Designing a minibinder for an olive protein phosphatase

The target is a serine/threonine-protein phosphatase from olive (Olea europaea subsp. europaea), and the sequence used may be just one domain of it. The site combines largely nonpolar strands, loops carrying several charged side chains, and one face of a helix.

Target sequence: MDSAALDYVINHLLEVKEKPGKQVQLSESEIKQLCLQSKEIFLQQTNLLELEAPIKICGDIHGQYSDLLRLFEYGGLPPKSNYLFLGDYVDRGKQNLETICLLLAYKIKYPENFFLLRGNHECASLL

Starting binder, 79 residues: RLRLVAARLVSRDDDGSPLFLFTFADDDDDDDDDVFEVLIRMRPGTEPSIIPFTGGRIGEFTVLYDPENGKFTDDESFR

Here is the predicted structure of the unmutated complex.
Amino acid sequence: MDSAALDYVINHLLEVKEKPGKQVQLSESEIKQLCLQSKEIFLQQTNLLELEAPIKICGDIHGQYSDLLRLFEYGGLPPKSNYLFLGDYVDRGKQNLETICLLLAYKIKYPENFFLLRGNHECASLL
Amino acid sequence: RLRLVAARLVSRDDDGSPLFLFTFADDDDDDDDDVFEVLIRMRPGTEPSIIPFTGGRIGEFTVLYDPENGKFTDDESFR
Repeated sequence: MDSAALDYVINHLLEVKEKPGKQVQLSESEIKQLCLQSKEIFLQQTNLLELEAPIKICGDIHGQYSDLLRLFEYGGLPPKSNYLFLGDYVDRGKQNLETICLLLAYKIKYPENFFLLRGNHECASLL
Repeated sequence: RLRLVAARLVSRDDDGSPLFLFTFADDDDDDDDDVFEVLIRMRPGTEPSIIPFTGGRIGEFTVLYDPENGKFTDDESFR
């Protein structure tokens, strides 16, 4: 997935920011490419991340996509703020795909400003 | 609830900026295995912050280092 296709996916995911609970339809090809590209990034990471402040360290999202969008409204869209998420990105029966896809897309687009712990586990669950 | 549990000085950069090993815990009901470690370099004027999610509420706690006392504190903000 090239930069333009990645930007399209991000913009598509963000279109619902004023419409809590509205779903975003991503193609299976888009989801697969997000997983494959982010997996390559995660394979190159050390087990212990070394980061620089300022950084916003964020707790569990559990597939609450509207909460993730509200977080970005509060703290700024990447790369305006640096983010670290600590895992537990998805749970059963909610907007799990939108949540994980936006996080992976931002990790691919801003690898120096956006960080996910245990992100390879989430890629595996999608494939 | 996500919280800072510990911070330990590991090294300093050429400009004296400290590198800390931060330990965070997520206050789940389940397991002690919800402990996370990350190295964060704190250059002058930069601080990490913590945003714990709690049922749709967003709060932010800035982690402040007091070099005189060698202690970390936090400063809560909400939007």

All structures and binding outcomes here are computed, and none is measured in a laboratory. Each variant is made from the best design so far, called the reference, and compared with it. Substitutions are always in the binder and carry forward only where stated.

1. Is Met42Arg/Thr46Glu likely to hurt the interaction with the target? Result: Yes, it is predicted to hurt it greatly. In the reference, binder Met42 grazes target Ala53, and binder Thr46 rests on target Ala53 and Pro54. The variant has no reliable placement. New charge beside this nonpolar patch may be unwelcome, but neither substitution is tested alone.

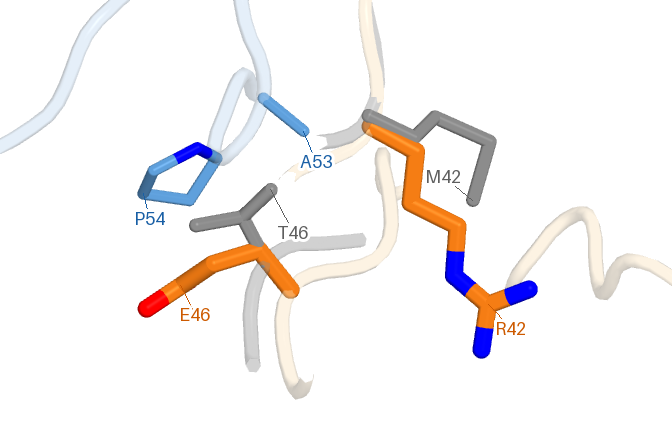
Thr46Glu and Met42Arg beside target Ala53 and Pro54, with old side chains gray, new ones orange and target residues blue. Only one of the repeated predictions is pictured each time, with dashes for its possible hydrogen bonds; the description keeps to bonds found in a majority of the models.

2. What is the impact of Leu39Asp/Ile40Phe/Arg57Met on binding? Result: Strongly negative, by prediction. Binder Leu39 pairs its backbone with target Leu49 and Leu51, binder Ile40 sits against target Ala53 and Ile55, and binder Arg57 is peripheral. The variant's position is uncertain. Aspartate, a poor strand former, and the bulkier phenylalanine may disturb the pairing.

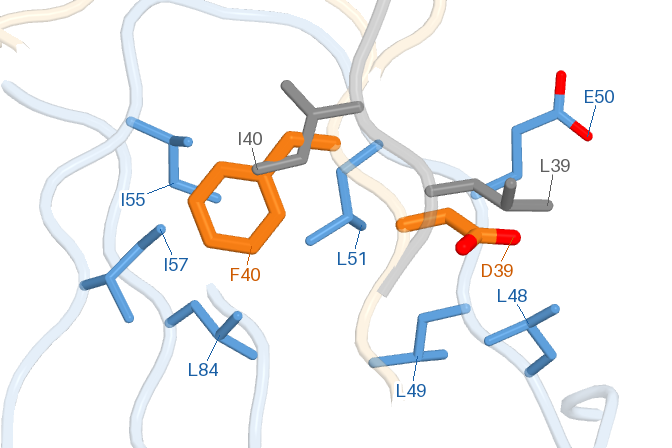
Ile40Phe and Leu39Asp, laid onto the earlier design's pose, near target Leu48, Glu50, Leu51 and Ile55.

3. Can Leu39Ile/Ile58Leu/Glu60Ile be regarded as beneficial? Result: No, it is predicted to be detrimental. Binder Ile39 keeps leucine's contacts, while binder Leu58 trades target Tyr74 for Leu71. Binder Ile60 still touches target Tyr74 but loses glutamate's hydrogen bond to it and the salt bridge to target Lys56, a plausible cost.

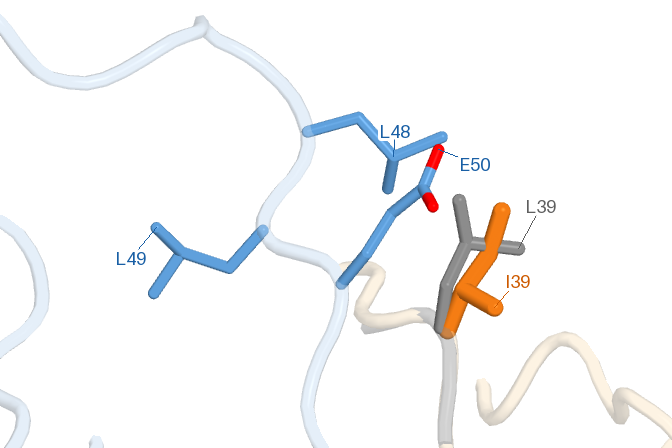
Leu39Ile beside target Leu48, Leu49 and Glu50.

4. Is Leu2Val/Arg41Lys a poorer binder than the reference? Result: Yes, it is expected to be poorer. Binder Leu2 reaches target Ile57, Cys58, Gly59 and Leu86, whereas the shorter valine reaches only the last. Binder Lys41 keeps the backbone pairing but loses the salt bridge to target Glu50. Reduced reach may matter at either strand position.

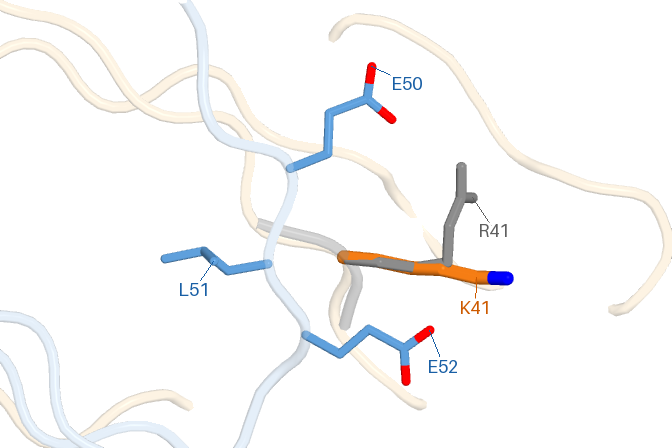
Arg41Lys beside target Glu50, Leu51 and Glu52.

5. Where does Asp28Glu/Leu39Arg/Arg43Lys/Glu60Leu stand relative to the reference? Result: Far behind it in predicted binding. Binder positions 39 and 43 keep their contacts, and binder Glu28 remains near the like charge of target Asp88. Binder Leu60 gives up target Lys56 and Tyr74, and binder Leu21 leaves target Leu48. These losses may contribute.

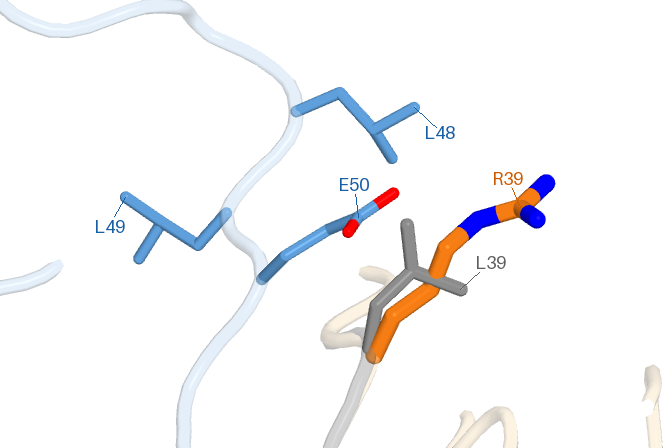
Leu39Arg beside target Leu48, Leu49 and Glu50.

6. How would Asp28Glu/Arg41Tyr/Phe53Ala change engagement with the target? Result: It sharply weakens modelled engagement. No dependable pose emerges. Tyrosine cannot reproduce binder Arg41's salt bridge to target Glu50, and alanine lacks the ring that binder Phe53 lays against target Ile61, Asp67 and Leu71. Either could matter, while binder position 28 stays acidic.

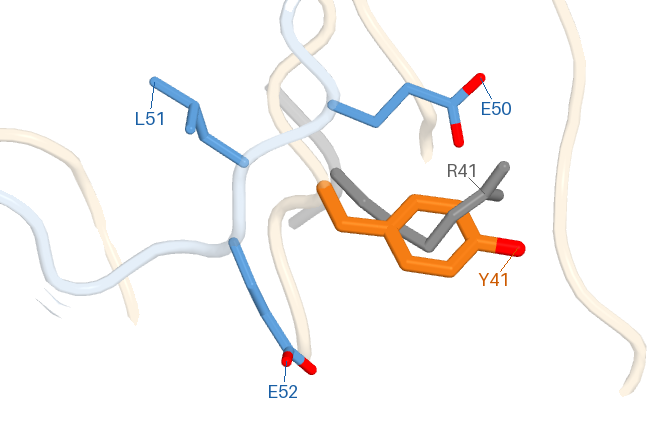
Arg41Tyr beside target Glu50, Leu51 and Glu52.

7. Is Phe36Tyr/Arg43Leu/Glu47Pro/Arg79Asn likely to hurt the interaction? Result: Yes, it is predicted to hurt it. Binder Tyr36 adds a hydrogen bond to target Asp88, and binder position 47 stays marginal. However, binder Leu43 loses the salt bridge to target Glu52, and binder Asn79 leaves target Tyr74. The losses may outweigh the new bond.

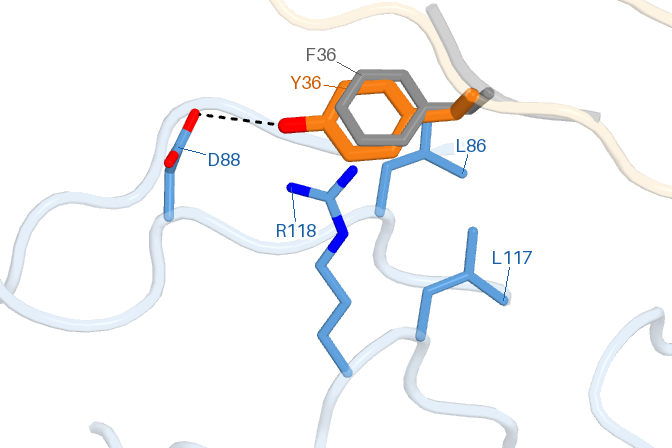
Phe36Tyr among target Leu86, Asp88, Leu117 and Arg118.

8. What is the impact of Phe36Tyr/Leu39Ile/Glu47Gln/Arg57Lys on binding? Result: Negative, as computed. Binder Tyr36 loses phenylalanine's contact with target Arg118, and binder Arg41 switches its salt bridge from target Glu50 to Glu52. The other substitutions change little, so the contacts offer no clear explanation.

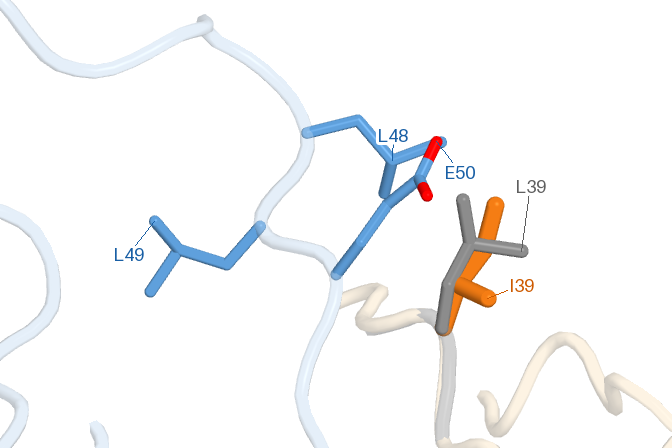
Leu39Ile near target Leu48, Leu49 and Glu50.

9. Can Phe36Gln/Glu37Trp/Ser49Tyr/Ile51Thr be regarded as beneficial? Result: No, it is predicted to be highly detrimental. Binder Ser49 and Ile51 pair their backbone with target Ile55, Ile57 and Gly59, and binder Phe36 covers target Leu86, Leu117 and Arg118. The variant cannot be placed reliably. Making two nonpolar contacts polar while adding two bulky rings may spoil the fit.

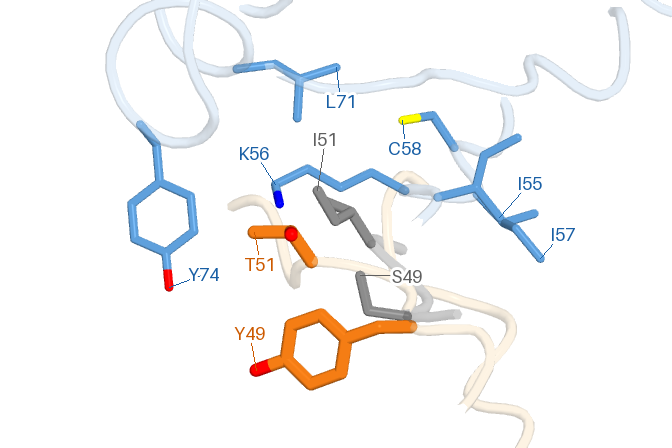
Ile51Thr and Ser49Tyr near target Ile55, Lys56, Ile57, Cys58, Leu71 and Tyr74.

10. Is Leu21Ser/Asp28Ser/Glu60Tyr a poorer binder than the reference? Result: Yes, it is expected to be much poorer. Its pose is unsettled. Binder Ser28 removes an acid from near target Asp60 and Asp88, but that may not offset losing binder Leu21 against target Leu48 and binder Glu60 opposite target Lys56.

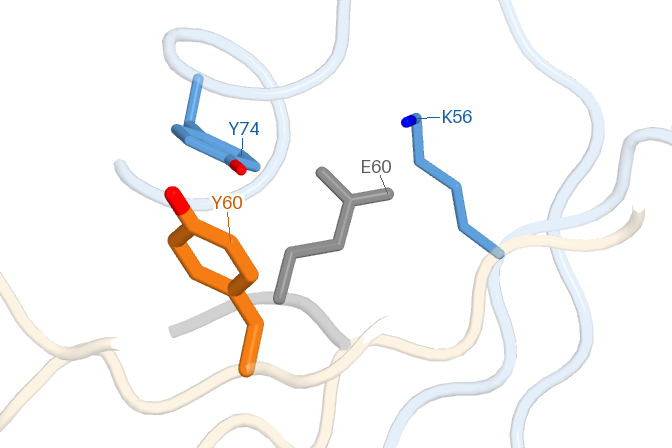
Glu60Tyr, laid onto the earlier design's pose, beside target Lys56 and Tyr74.

11. Where does Glu37Gly/Arg43Gly/Ser77Asp stand relative to the reference? Result: Far behind it, by prediction. Binder Glu37 and Ser77 only brush the target, while binder Arg43 forms a salt bridge with target Glu52. No trustworthy placement results. The glycines rule out that bridge and may loosen the pairing strand and the following loop.

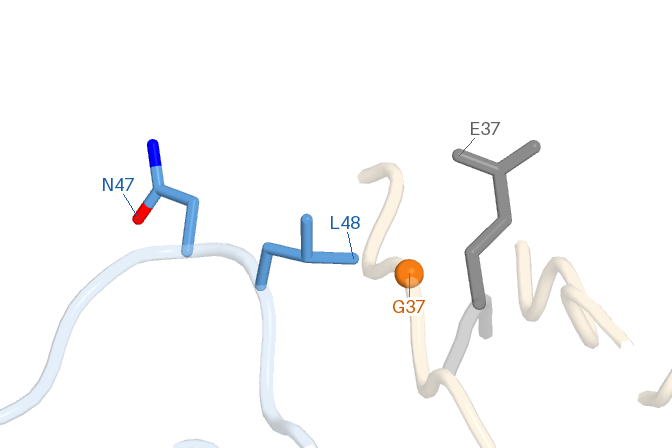
Glu37Gly beside target Asn47 and Leu48.

12. How would Arg57Lys/Glu60Thr change engagement? Result: It weakens predicted engagement. Neither new side chain holds a lasting contact, and binder Leu2 slips from target Ile57 and Cys58. Since binder Arg57 only skims target Arg70, losing binder Glu60's bonds to target Lys56 and Tyr74 seems the likelier cause.

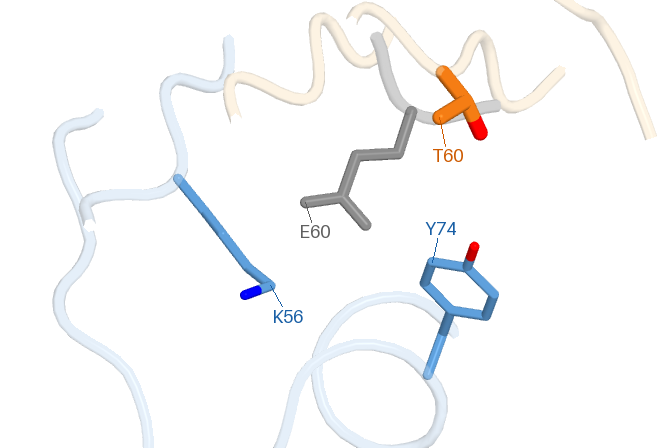
Glu60Thr beside target Lys56 and Tyr74.

13. Is Thr46Glu/Pro48Val likely to hurt the interaction? Result: No, it is predicted to help. Binder Glu46 keeps threonine's contacts, and binder Val48 settles against target Ile55 and Ile57, which proline only grazes. Binder Glu47 gains a backbone hydrogen bond with target Ile55. Valine suits a strand better than proline and may extend the pairing. This also points toward Met42Arg, alone or in combination, as the trouble in variant 1. Thr46Glu/Pro48Val carries forward as the new reference.

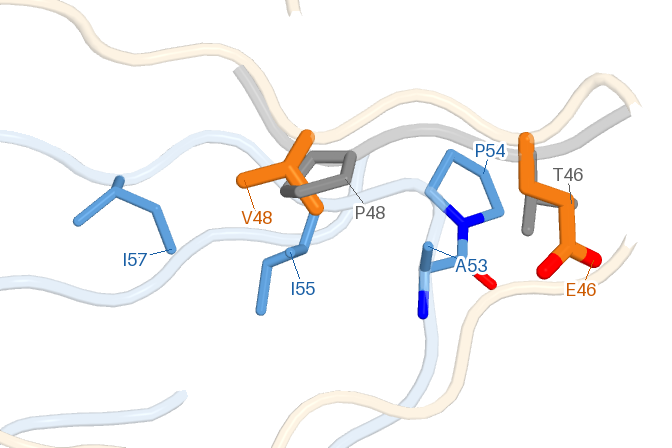
Thr46Glu and Pro48Val beside target Ala53, Pro54, Ile55 and Ile57.

14. What is the impact of Glu47Pro/Ser49Asp/Glu60Thr/Arg79Asn on binding? Result: Positive, as computed. Binder Pro47 rests on target Pro54, and binder Thr60 and Asn79 both contact target Tyr74. The salt bridge to target Lys56 passes from binder position 60 to binder Asp49, which may explain why Glu60Thr is tolerated here. All four substitutions join the reference.

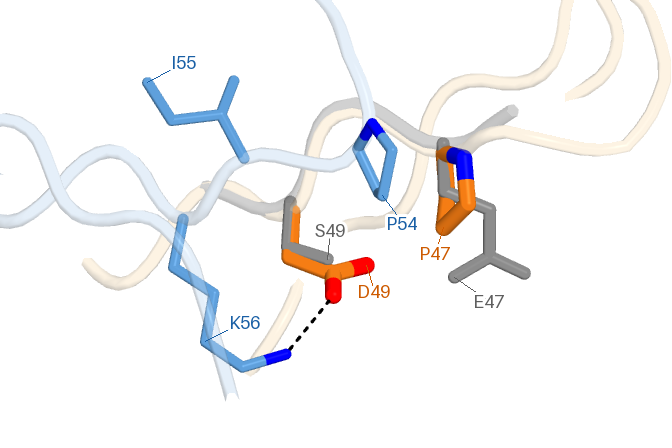
Ser49Asp and Glu47Pro beside target Pro54, Ile55 and Lys56.

15. Can Pro18Tyr/Asp34Glu/Thr54Val be regarded as beneficial? Result: Yes, it is predicted to be beneficial. Binder position 34 exchanges a like-charge approach to target Asp88 for a salt bridge with target Arg118. In a loop where threonine makes no lasting contact, binder Val54 nestles against target Ile61, Asp67 and Leu71 and bonds through its backbone to target Asp60. Binder Tyr18 stays off the interface, and binder Ile40 and Val48 lose some packing. Either new set of contacts could account for the gain, and all three substitutions carry forward.

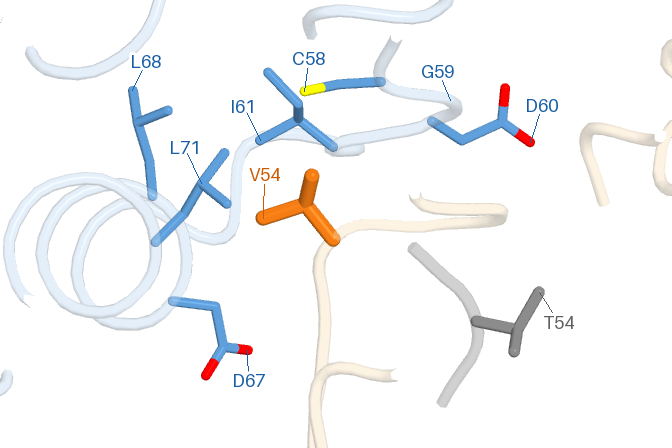
Thr54Val, with the old binder laid onto the new pose, near target Asp60, Ile61, Asp67 and Leu71.

16. Is Gly56Glu/Phe61Tyr a poorer binder than the reference? Result: No, it is predicted to be about equivalent. Binder Glu56 keeps the backbone hydrogen bond to target Arg70 but drops the one to target Asp67, apparently at little cost. Binder position 61 stays out of contact. The reference is unchanged.

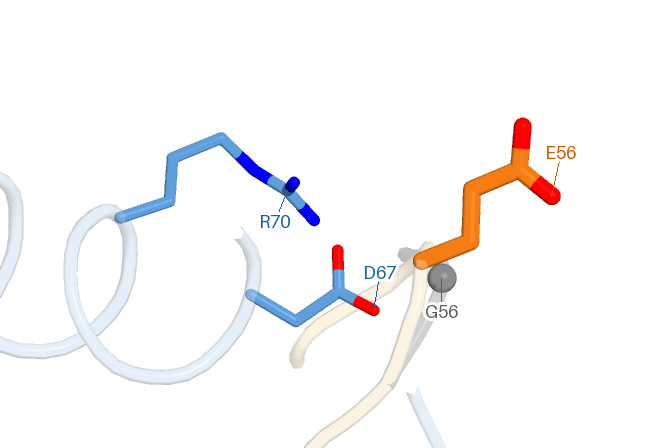
Gly56Glu beside target Asp67 and Arg70.

17. Where does Phe24Leu/Met42Arg/Phe53Leu stand relative to the reference? Result: Far behind it in predicted binding. Binder Leu24 adds contact with target Leu86, and binder Leu53 meets target Asp67, but binder Val54 loses its backbone bond to target Asp60. Binder Arg42 puts a charge against target Ala53. Its presence in variant 1 too makes it suspect, though the contacts do not explain so large a drop.

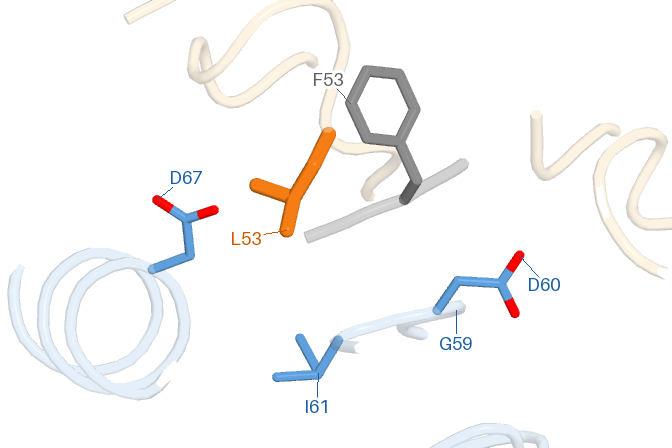
Phe53Leu near target Gly59, Asp60, Ile61 and Asp67.

The best design overall is variant 15, which has a confidently modelled interface and is predicted to be far better than the start. It carries Pro18Tyr/Asp34Glu/Thr46Glu/Glu47Pro/Pro48Val/Ser49Asp/Thr54Val/Glu60Thr/Arg79Asn.

Final sequence: RLRLVAARLVSRDDDGSYLFLFTFADDDDDDDDEVFEVLIRMRPGEPVDIIPFVGGRIGTFTVLYDPENGKFTDDESFN

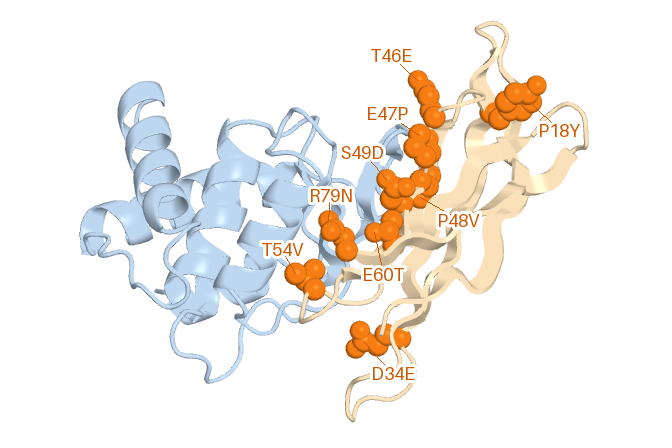
The final complex, with the target pale blue, the binder pale orange and side chains that differ from the start as orange spheres.

The predictions favor a binder that pairs two backbone segments with the target: binder positions 39 and 41 with target Leu49, Leu51 and Ala53, and binder positions 47, 49 and 51 with target Ile55, Ile57 and Gly59. Around these they favor nonpolar side chains, as in binder Leu2, Phe36, Leu39, Ile40, Pro47, Val48, Ile51 and Val54. They also favor an acid facing target Lys56, from binder position 49 or 60, and possibly glutamate at binder position 34 facing target Arg118.

The predictions disfavor leaving target Lys56 without a partner, shortening the binder's nonpolar contacts, replacing binder Arg41, Arg43 or Phe53, and placing arginine at binder position 42. Because every variant combines substitutions, each of these single-position preferences remains an inference.